# Antibody Fv variants against a ribbon-helix-helix protein

The target is a ribbon-helix-helix domain-containing protein from an Alphaproteobacteria bacterium.

Target (residues cited without a prefix): MSKLRNRVISIYERKTSMRLATEEWTAFDDICKREQLKRKKLLELIEDHKAPNFGLTCYVRLFTIAYMHKLAKTAGLCKCANNDNKDVYRTFHEIS

Starting Fv (heavy chain H:, light chain L:, each numbered sequentially): VH: EVQLQQSGAELVRPGASVKLSCKASGYSIYFIRIHWVKQTPVHGLEWIGAIHLLVGIAVYNQKFKGKATLTADISSTTAYMELRSLTSEDSAVYFCISMLQLGGGDYWGQGTTLTVSS VL: DIVMTQSPSSLAVSAGEKVTLSCKSSQSLLNSKYKKYYLAWYQQKPGLSPTLLIYWASTRASGVPDRFTGSGSGTDFTLTITSVQAEDLAVYYCKQYLNGITFGGGTKLEIK

Predicted starting complex, target first:
């Protein structure tokens, strides 16, 4: 099972604590690398543009999933090309 | 350094629908939320709602629920606003905007003039 | 819903004069998390899109001349232009962004 990892992050002039699974942090950090942004700066951009009825941690998860989904679609993932559950099983194993 | 390019002026008849577009370009466009604002001489600037370009979650001013529908297409980096059941009260200039809540930066589109007339 | 009221609706002044524009909200605009007033001022010159002047009630946006000063707290906010220039001909709007977004009705500034 992936462990939740707490990180204290300064957003503008306030420290904020966030708990994400290791795989979530890895995906978020990968986005930072692809966008050439520091983690602090990416979180500030997310905070600046999040819907007001969402907490920051929830919105970071939504953003990370949406970003990775966009990448998977542009990488040409096609269900027709692989019609078995190998990718699903491997993915579940990797996050366990 | 976000740039917002809006679609051109529209002349439409009452009862029809129209779909306005706002294309985003520049750095970090996957992080922005696009706001929509209506401007008329009578009411000034009125906020319609906002949609996150990547995430696709929309938030609406209650006044414009049922009138406006916000969508986004991340592959074209374009936000859309559809206005339905048009009346003369919908005649306005419509702006799309990337607003920062915590930092000091706004990027406004050039505006789209909508004229609803018989 | 937060109501925003601007005054005056219009005024005309000579170049070099000081002007003070008022914006009042129906409830406090203090954000409890960041301890900032979520009040902004915009300038819209004729035929152009609005541009941001002031955010957090008193912080000048980048590139905004020193003659523009935002002040106020709670529900009462002020934009001051200390030496009005011909290029300041515009409509000035305040905006709250604490809960939803609401613009004031605007103040039209003319230069004699």
């Amino acid at each position: 099972m992936s462990k939740l990892r707490n990180r204290v992050i300064s957003i503008y002039e306030r420290k904020t604590s966030m708990r994400l699974a290791t795989e979530e942090w890895t995906a978020f950090d990968d986005i930072c690398k692809r966008e050439q942004l520091k983690r602090k700066k990416l979180l500030e951009l997310i905070e600046d543009h999040k819907a007001p009825n969402f907490g920051l941690t929830c919105y970071v998860r939504l953003f990370t999933i949406a970003y990775m989904h966009k990448l998977a679609k542009t990488a040409g993932l096609c269900k027709c090309a692989n019609n078995d559950n190998k990718d699903v099983y491997r993915t579940f194993h990797e996050i366990s | 350094e976000v740039q917002l390019q809006q679609s051109g002026a529209e002349l439409v008849r009452p009862g029809a629908s129209v779909k306005l577009s706002c294309k985003a370009s520049g750095y970090s466009i996957y992080f922005i939320r696009i706001h929509w604002v209506k401007q008329t001489p009578v009411h000034g600037l009125e906020w319609i709602g906002a949609i996150h370009l990547l995430v696709g979650i929309a938030v609406y001013n209650q006044k414009f629920k049922g009138k406006a529908t916000l969508t986004a297409d991340i592959s074209s980096t374009t936000a859309y606003m559809e206005l339905r059941s048009l009346t003369s009260e919908d005649s306005a200039v419509y702006f799309c905007i990337s607003m920062l809540q915590l930092g000091g930066g706004d990027y406004w589109g050039q505006g789209t003039t909508l004229t609803v007339s018989s | 819903d937060i109501v925003m009221t601007q005054s005056p609706s219009s005024l005309a002044v000579s170049a070099g004069e000081k002007v003070t524009l008022s914006c009042k909200s129906s409830q406090s605009l203090l954000n409890s998390k960041y301890k900032k007033y979520y009040l902004a001022w915009y300038q819209q010159k004729p035929g152009l899109s609005p541009t941001l002047l002031i955010y957090w009630a008193s912080t000048r946006a980048s590139g905004v001349p020193d003659r523009f000063t935002g002040s106020g707290s709670g529900t009462d906010f002020t934009l001051t232009i200390t030496s009005v220039q011909a290029e300041d001909l515009a409509v000035y709007y305040c905006k709250q962004y604490l809960n939803g977004i609401t613009f004031g009705g605007g103040t039209k500034l003319e230069i004699k």

Every structure and every statement about binding comes from a computed prediction of the interface, not from measurement.

## Trial 1

Combining H:Ile32Asn with H:Leu54Trp greatly reduces predicted binding relative to the starting design, which remains the baseline. In that design, H:Ile32 of CDR-H1 rests against His49, and H:Leu54 of CDR-H2 lies on a helical face formed by Phe63, Ala66, Tyr67 and Lys70. The variant cannot be placed reliably, so its contacts are unknown. Asparagine gives up nonpolar surface and tryptophan may be too bulky, but either could be responsible.

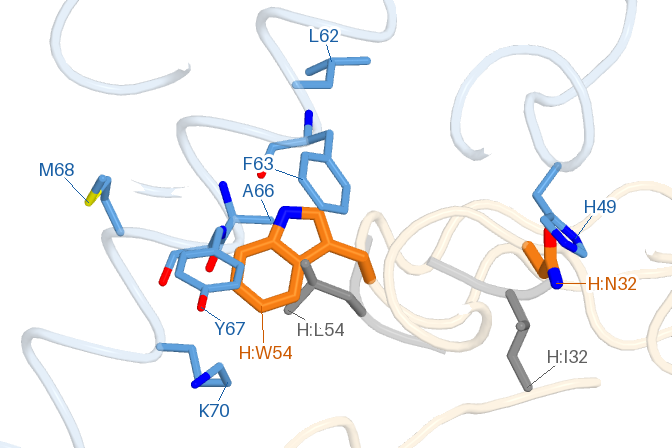
H:Leu54Trp and H:Ile32Asn, laid onto the baseline pose near His49, Phe63, Ala66, Tyr67 and Lys70, with old side chains gray, new ones orange and target residues blue. Dashes in these pictures mark polar contacts in a single prediction; the text goes by what most predictions agree on, which may be fewer bonds.

## Trial 2

The H:Ile32His and H:Met99Gly variant is much less likely to bind, by the model. H:Met99 of CDR-H3 only grazes Asp48 and His49, so little direct contact is at stake there, although glycine may loosen the loop. Position 32 again trades a hydrophobic neighbor of His49 for a polar one. No dependable pose emerges to test either explanation.

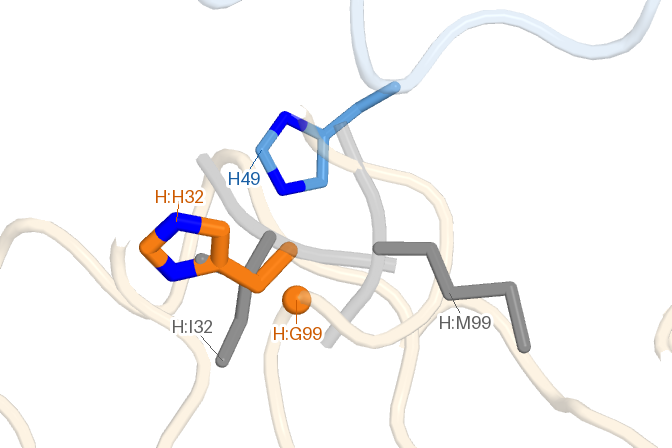
H:Ile32His and H:Met99Gly, shown with target His49.

## Trial 3

With H:Phe31Leu, H:His52Val and H:Gln101His, predicted affinity decreases. In the baseline, H:Phe31 reaches Glu35 and a hydrophobic patch of Leu37, Leu42, Leu45 and Phe63. H:His52 meets His49 and Tyr59, while H:Gln101 sits at the margin of Glu47, Asp48 and Lys50. Removing the rings at 31 and 52 plausibly leaves gaps, but the variant's placement is too uncertain to show this.

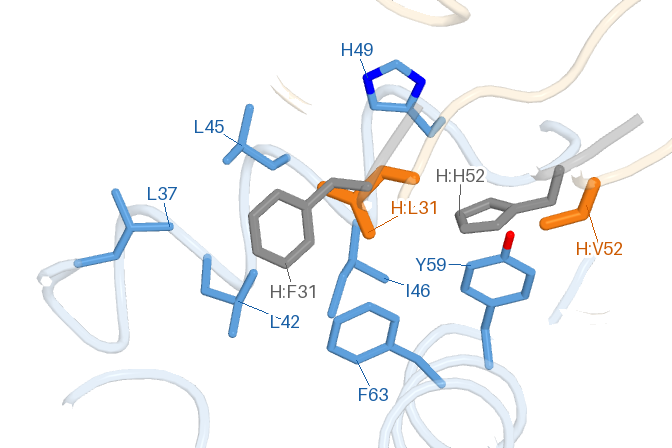
H:Phe31Leu and H:His52Val, with target Leu37, Leu42, Leu45, His49, Tyr59 and Phe63.

## Trial 4

The pair H:Tyr30Arg and H:Ile57Val comes out far behind in the prediction. H:Tyr30 ordinarily leans on Lys70, and H:Ile57 on Phe54. Arginine would bring a positive charge close to that lysine, and valine has less reach toward the phenylalanine. Both explanations are tentative because the model settles on no binding geometry.

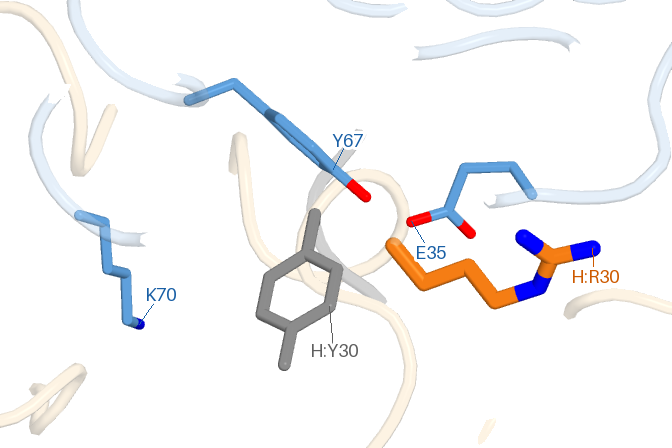
H:Tyr30Arg, with target Glu35, Tyr67 and Lys70.

## Trial 5

Predicted binding is essentially unchanged by H:Arg33Thr and H:Gly103Leu, and neither is kept. H:Arg33 lies against His49, bonds to it through its own backbone, and hydrogen-bonds to the Lys50 backbone. Threonine instead bonds to the His49 backbone and touches Ala51. At the previously marginal position 103, leucine contacts Tyr12 and Asp48 and adds a backbone hydrogen bond to Asp48. These gains may offset the lost Lys50 bond.

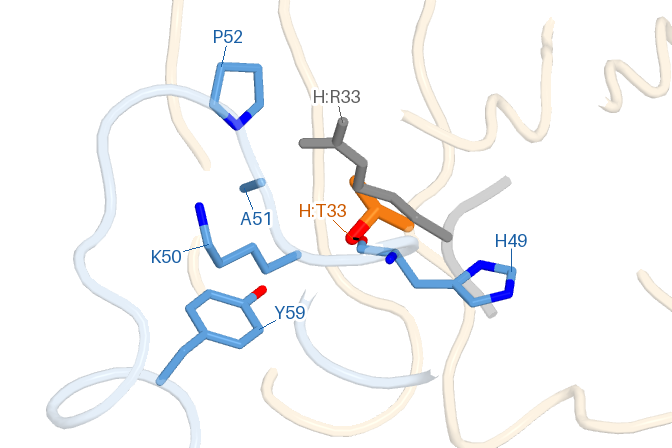
H:Arg33Thr, with target His49, Lys50, Ala51 and Pro52.

## Trial 6

Introducing H:Tyr30Val and H:Val55Tyr is expected to reduce affinity sharply. The first removes the ring beside Lys70. The second puts a large ring where a compact valine fits against Tyr59 and Phe63. Lost contact at one site and crowding at the other are both plausible, though there is no trustworthy pose to inspect.

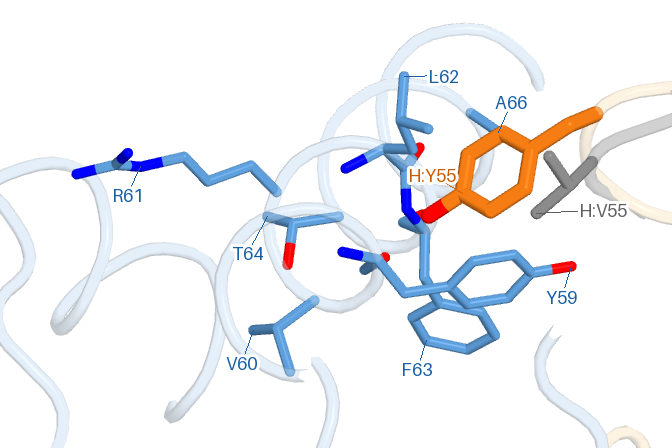
H:Val55Tyr, laid onto the baseline pose near target Tyr59, Leu62 and Phe63.

## Trial 7

For H:Tyr30Pro with H:Leu100Ile, predicted affinity falls steeply. Proline removes the side chain that meets Lys70 and constrains the CDR-H1 backbone. Isoleucine keeps the hydrophobicity of H:Leu100, which contacts Asp48 and His49, but branches closer to the main chain. The complex is poorly defined, and the two effects cannot be separated.

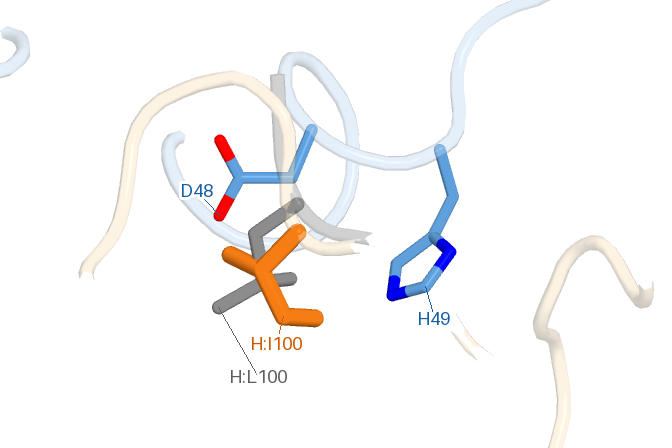
H:Leu100Ile, with target Asp48 and His49.

## Trial 8

Together, H:Tyr30Phe, H:Arg33Asp and H:Val55Ile leave the Fv far less likely to bind, by the model. The replacements at 30 and 55 are conservative, removing a hydroxyl near Lys70 and adding a carbon near Tyr59 and Phe63. Aspartate reverses the charge at 33 and cannot donate arginine's hydrogen bond to the Lys50 backbone. It is the most drastic change chemically, but the variant has no reliable pose, and no variant yet tolerates a change at 30 or 55.

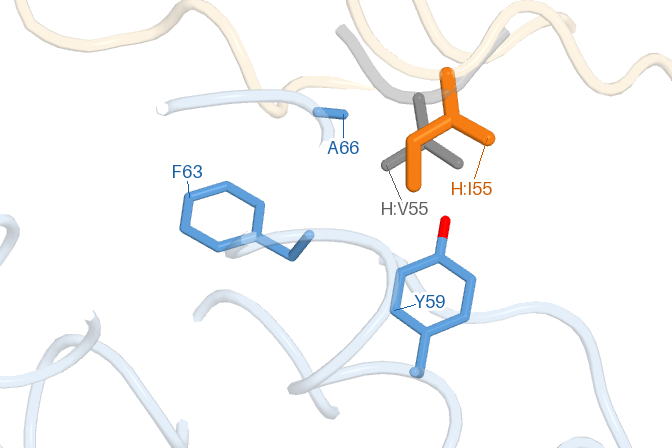
H:Val55Ile, with target Tyr59, Phe63 and Ala66.

## Trial 9

Predicted binding is reduced by H:Phe31Leu and H:Leu54Val. H:Leu31 keeps Leu42, Leu45 and Phe63 but no longer reaches Glu35 or Leu37. H:Val54 keeps Phe63, Ala66 and Tyr67 but loses Lys70. Nearby, H:Tyr30 moves from Lys70 to Tyr67, and H:His52 parts from Tyr59. The smaller side chains appear to cover the helical surface less completely.

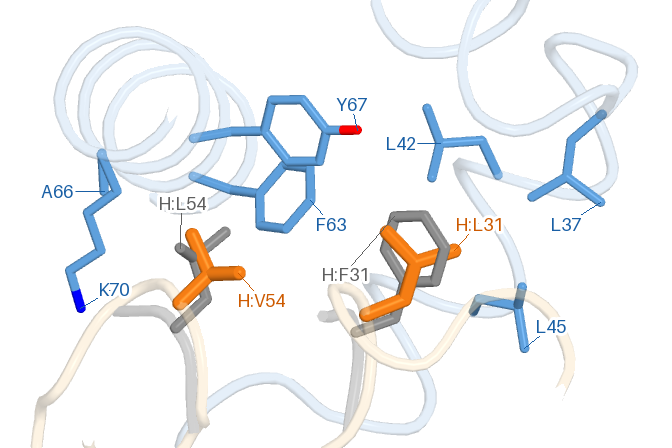
H:Phe31Leu and H:Leu54Val, with target Leu37, Leu42, Leu45, Phe63, Tyr67 and Lys70.

## Trial 10

H:Arg33Ser and H:Gly103Ser improve predicted binding, and both enter the baseline. H:Ser33 gives up the Lys50 bond but hydrogen-bonds to His49 through both its backbone and its hydroxyl. H:Ser103 touches Tyr12 and bonds to Asp48 in the same two ways. In CDR-L1, L:Lys33 leaves the like-charged Arg14, although L:Lys35 now contacts it.

Trial 5 changed the same positions without a predicted gain. One difference is that serine at 103 offers Asp48 a side-chain hydrogen bond, which leucine cannot, but neither serine is tested alone.

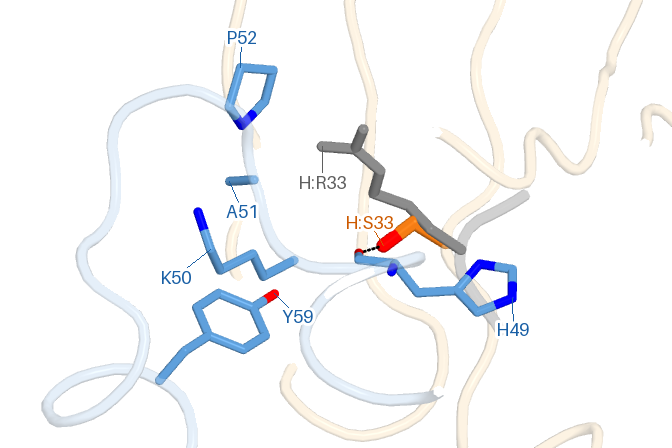
H:Arg33Ser, with target His49, Lys50 and Ala51.

## Trial 11

With H:His52Tyr and H:Gln101Arg, predicted affinity increases again, and this variant becomes the baseline. The pose shifts, and the ring at 52 moves from His49 and Tyr59 to the Lys50–Ala51–Pro52 loop. H:Gln101 had bonded to the backbones of Asp48 and Lys50, whereas arginine bonds to those of Glu47, Asp48 and Lys50. Carbonyls exposed at a helix end suit such a donor, which may outweigh the nearby Lys50 charge.

H:Tyr30 also gains Phe63 and Tyr67, H:Phe31 exchanges Glu35 and Leu37 for Ile46, and H:Ile32 leaves His49. The benefit may therefore be spread across the interface.

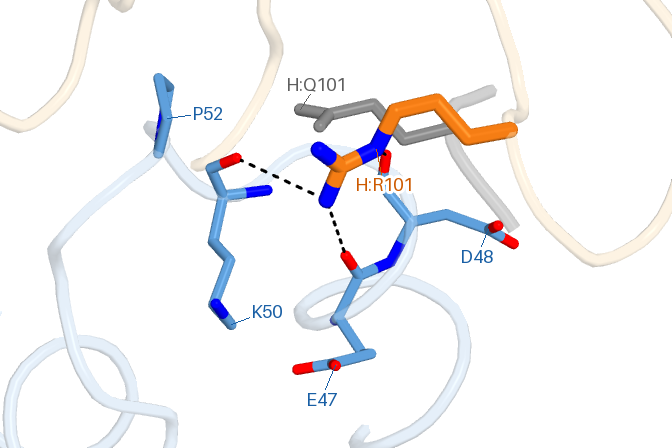
H:Gln101Arg, with target Glu47, Asp48, Lys50 and Pro52.

## Trial 12

A variant carrying H:Tyr52Leu and H:Leu102Phe comes out far behind the new baseline in the prediction. H:Leu52 keeps Lys50 and Ala51 but trades Pro52 for Phe54 and Tyr59. H:Phe102 retains leucine's contacts with Tyr12 and Glu47 and its backbone bond to Asp48, and also rests on Asp48. These local changes do not explain so large a drop. The accompanying shift in pose may matter more, since H:Tyr30 loses Phe63 and Tyr67 and H:Phe31 loses Leu45.

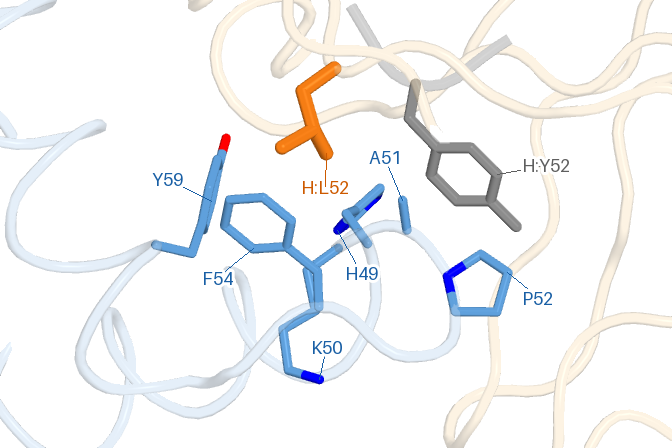
H:Tyr52Leu, with target Lys50, Ala51, Pro52, Phe54 and Tyr59.

## Trial 13

The combination of H:Ser28Phe, H:Gly56Asp and H:Leu102Ser is expected to enhance affinity, and all three are carried forward. Serine at 28 touched only Tyr67, while phenylalanine also reaches Glu35 and Phe63, extending coverage of the helices. H:Ser102 loses Glu47 but keeps Tyr12 and the backbone bond to Asp48, and adds a hydroxyl bond to that aspartate. Its neighbor H:Ser103 lets go of Tyr12. Position 56 has no persistent target contact before or after, so 28 and 102 are the likelier contributors.

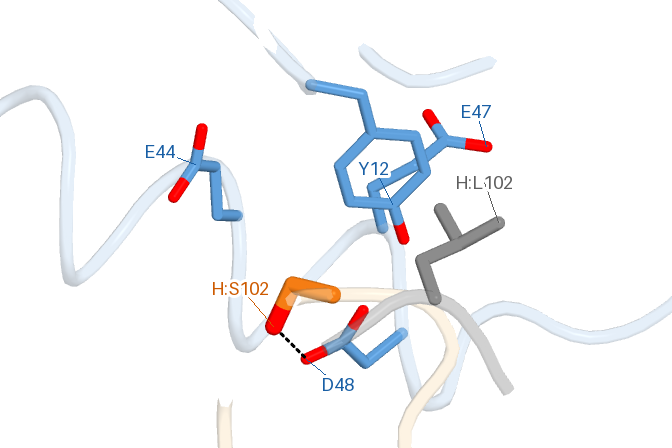
H:Leu102Ser, with target Tyr12, Glu47 and Asp48.

## Trial 14

H:Phe31Tyr and L:Tyr34Phe leave predicted binding about level, so the baseline stands. H:Tyr31 holds Leu45, Ile46, His49 and Phe63 but loses Leu42 and Tyr59. L:Phe34 stays against Ile11, Tyr12 and Glu47, without the former Glu47 hydrogen bond or Arg14 contact. At both sites, the ring seems to matter more than the presence or absence of a hydroxyl.

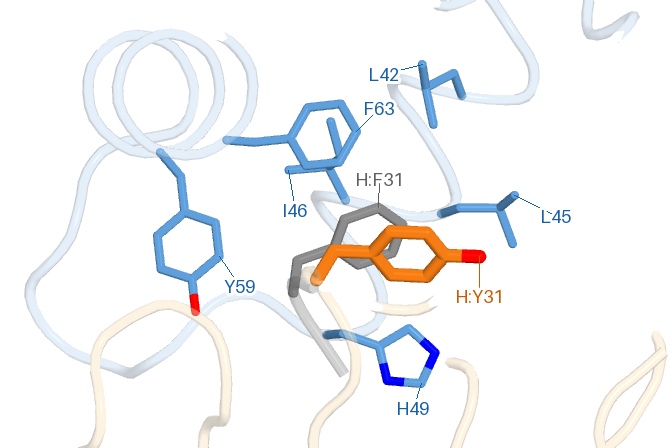
H:Phe31Tyr, with target Leu42, Leu45, Ile46, His49, Tyr59 and Phe63.

## Trial 15

Predicted affinity decreases with H:Phe31Val, H:Ser102Leu and L:Tyr38Phe. Valine retains only Ile46 and Phe63, losing Leu42, Leu45, His49 and Tyr59. H:Leu102 regains Glu47 at the expense of the hydroxyl bond to Asp48, and L:Phe38 loses a faint contact with Tyr12. A new salt bridge between H:Arg101 and Glu47 is apparently not enough to compensate. An underfilled patch at 31 would fit the results with leucine there.

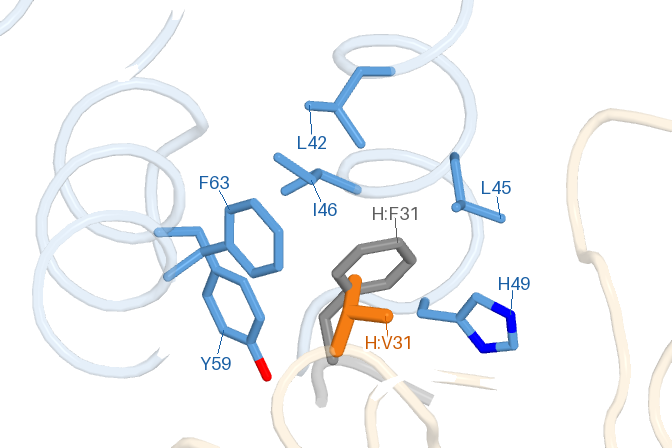
H:Phe31Val, with target Leu42, Leu45, Ile46, His49, Tyr59 and Phe63.

## Trial 16

Pairing H:Leu100Gly with H:Ser102Leu makes no clear difference to predicted binding, and the baseline is retained. Glycine only brushes Asp48 and His49, where H:Leu100 made firm contact. H:Leu102 lies against Tyr12, Glu47 and Asp48 and keeps the backbone bond. The pose shifts, with H:Phe28 gaining Ala66 and Lys70 as H:Tyr30 withdraws from that helix. Leucine at 102 is thus tolerable in this setting, which points toward position 31 as a cause in trial 15.

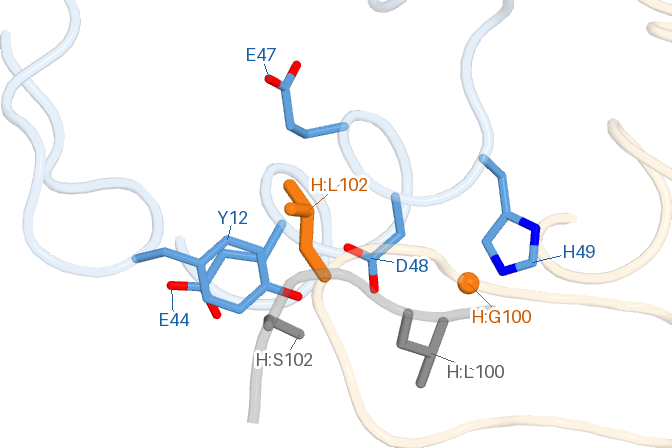
H:Ser102Leu and H:Leu100Gly, with target Tyr12, Glu47, Asp48 and His49.

## Final design

The best design is the trial 13 variant, which comes out far ahead of the start in the prediction and has a confidently modelled interface. It carries H:Ser28Phe, H:Arg33Ser, H:His52Tyr, H:Gly56Asp, H:Gln101Arg, H:Leu102Ser and H:Gly103Ser.

Final Fv: VH: EVQLQQSGAELVRPGASVKLSCKASGYFIYFISIHWVKQTPVHGLEWIGAIYLLVDIAVYNQKFKGKATLTADISSTTAYMELRSLTSEDSAVYFCISMLRSSGGDYWGQGTTLTVSS VL: DIVMTQSPSSLAVSAGEKVTLSCKSSQSLLNSKYKKYYLAWYQQKPGLSPTLLIYWASTRASGVPDRFTGSGSGTDFTLTITSVQAEDLAVYYCKQYLNGITFGGGTKLEIK

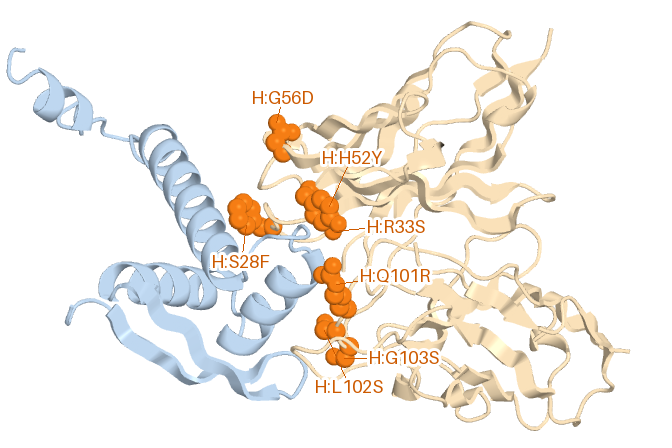
The final complex, with the target pale blue, the binder pale orange and side chains that differ from the start as orange spheres.

## What the target wants from a binder

The predictions favor aromatic side chains at H:28, H:30 and H:31, covering the helical surface around Leu42, Leu45, Ile46, Phe63 and Tyr67. Beside them, the aliphatic H:Leu54, H:Val55 and H:Ile57 cover Phe54, Tyr59, Leu62 and Phe63, while tyrosine at H:52 lies along the Lys50–Pro52 loop.

Around Glu47, Asp48 and His49, the predictions favor hydrogen-bond donors: serine at H:33, arginine at H:101, and serines at H:102 and H:103, though leucine can serve at H:102. An aromatic residue at L:34 covers Ile11, Tyr12 and Glu47, and L:Lys36 pairs with Glu13.

The predictions disfavor aliphatic side chains at H:31 and H:52, and polar ones at H:32. Every variant that alters H:Tyr30, H:Leu54, H:Val55 or H:Ile57 also falls behind, as do those with aspartate at H:33, isoleucine at H:100 or phenylalanine at H:102. Because all replacements are tested in combination, these preferences are inferences and not isolated effects.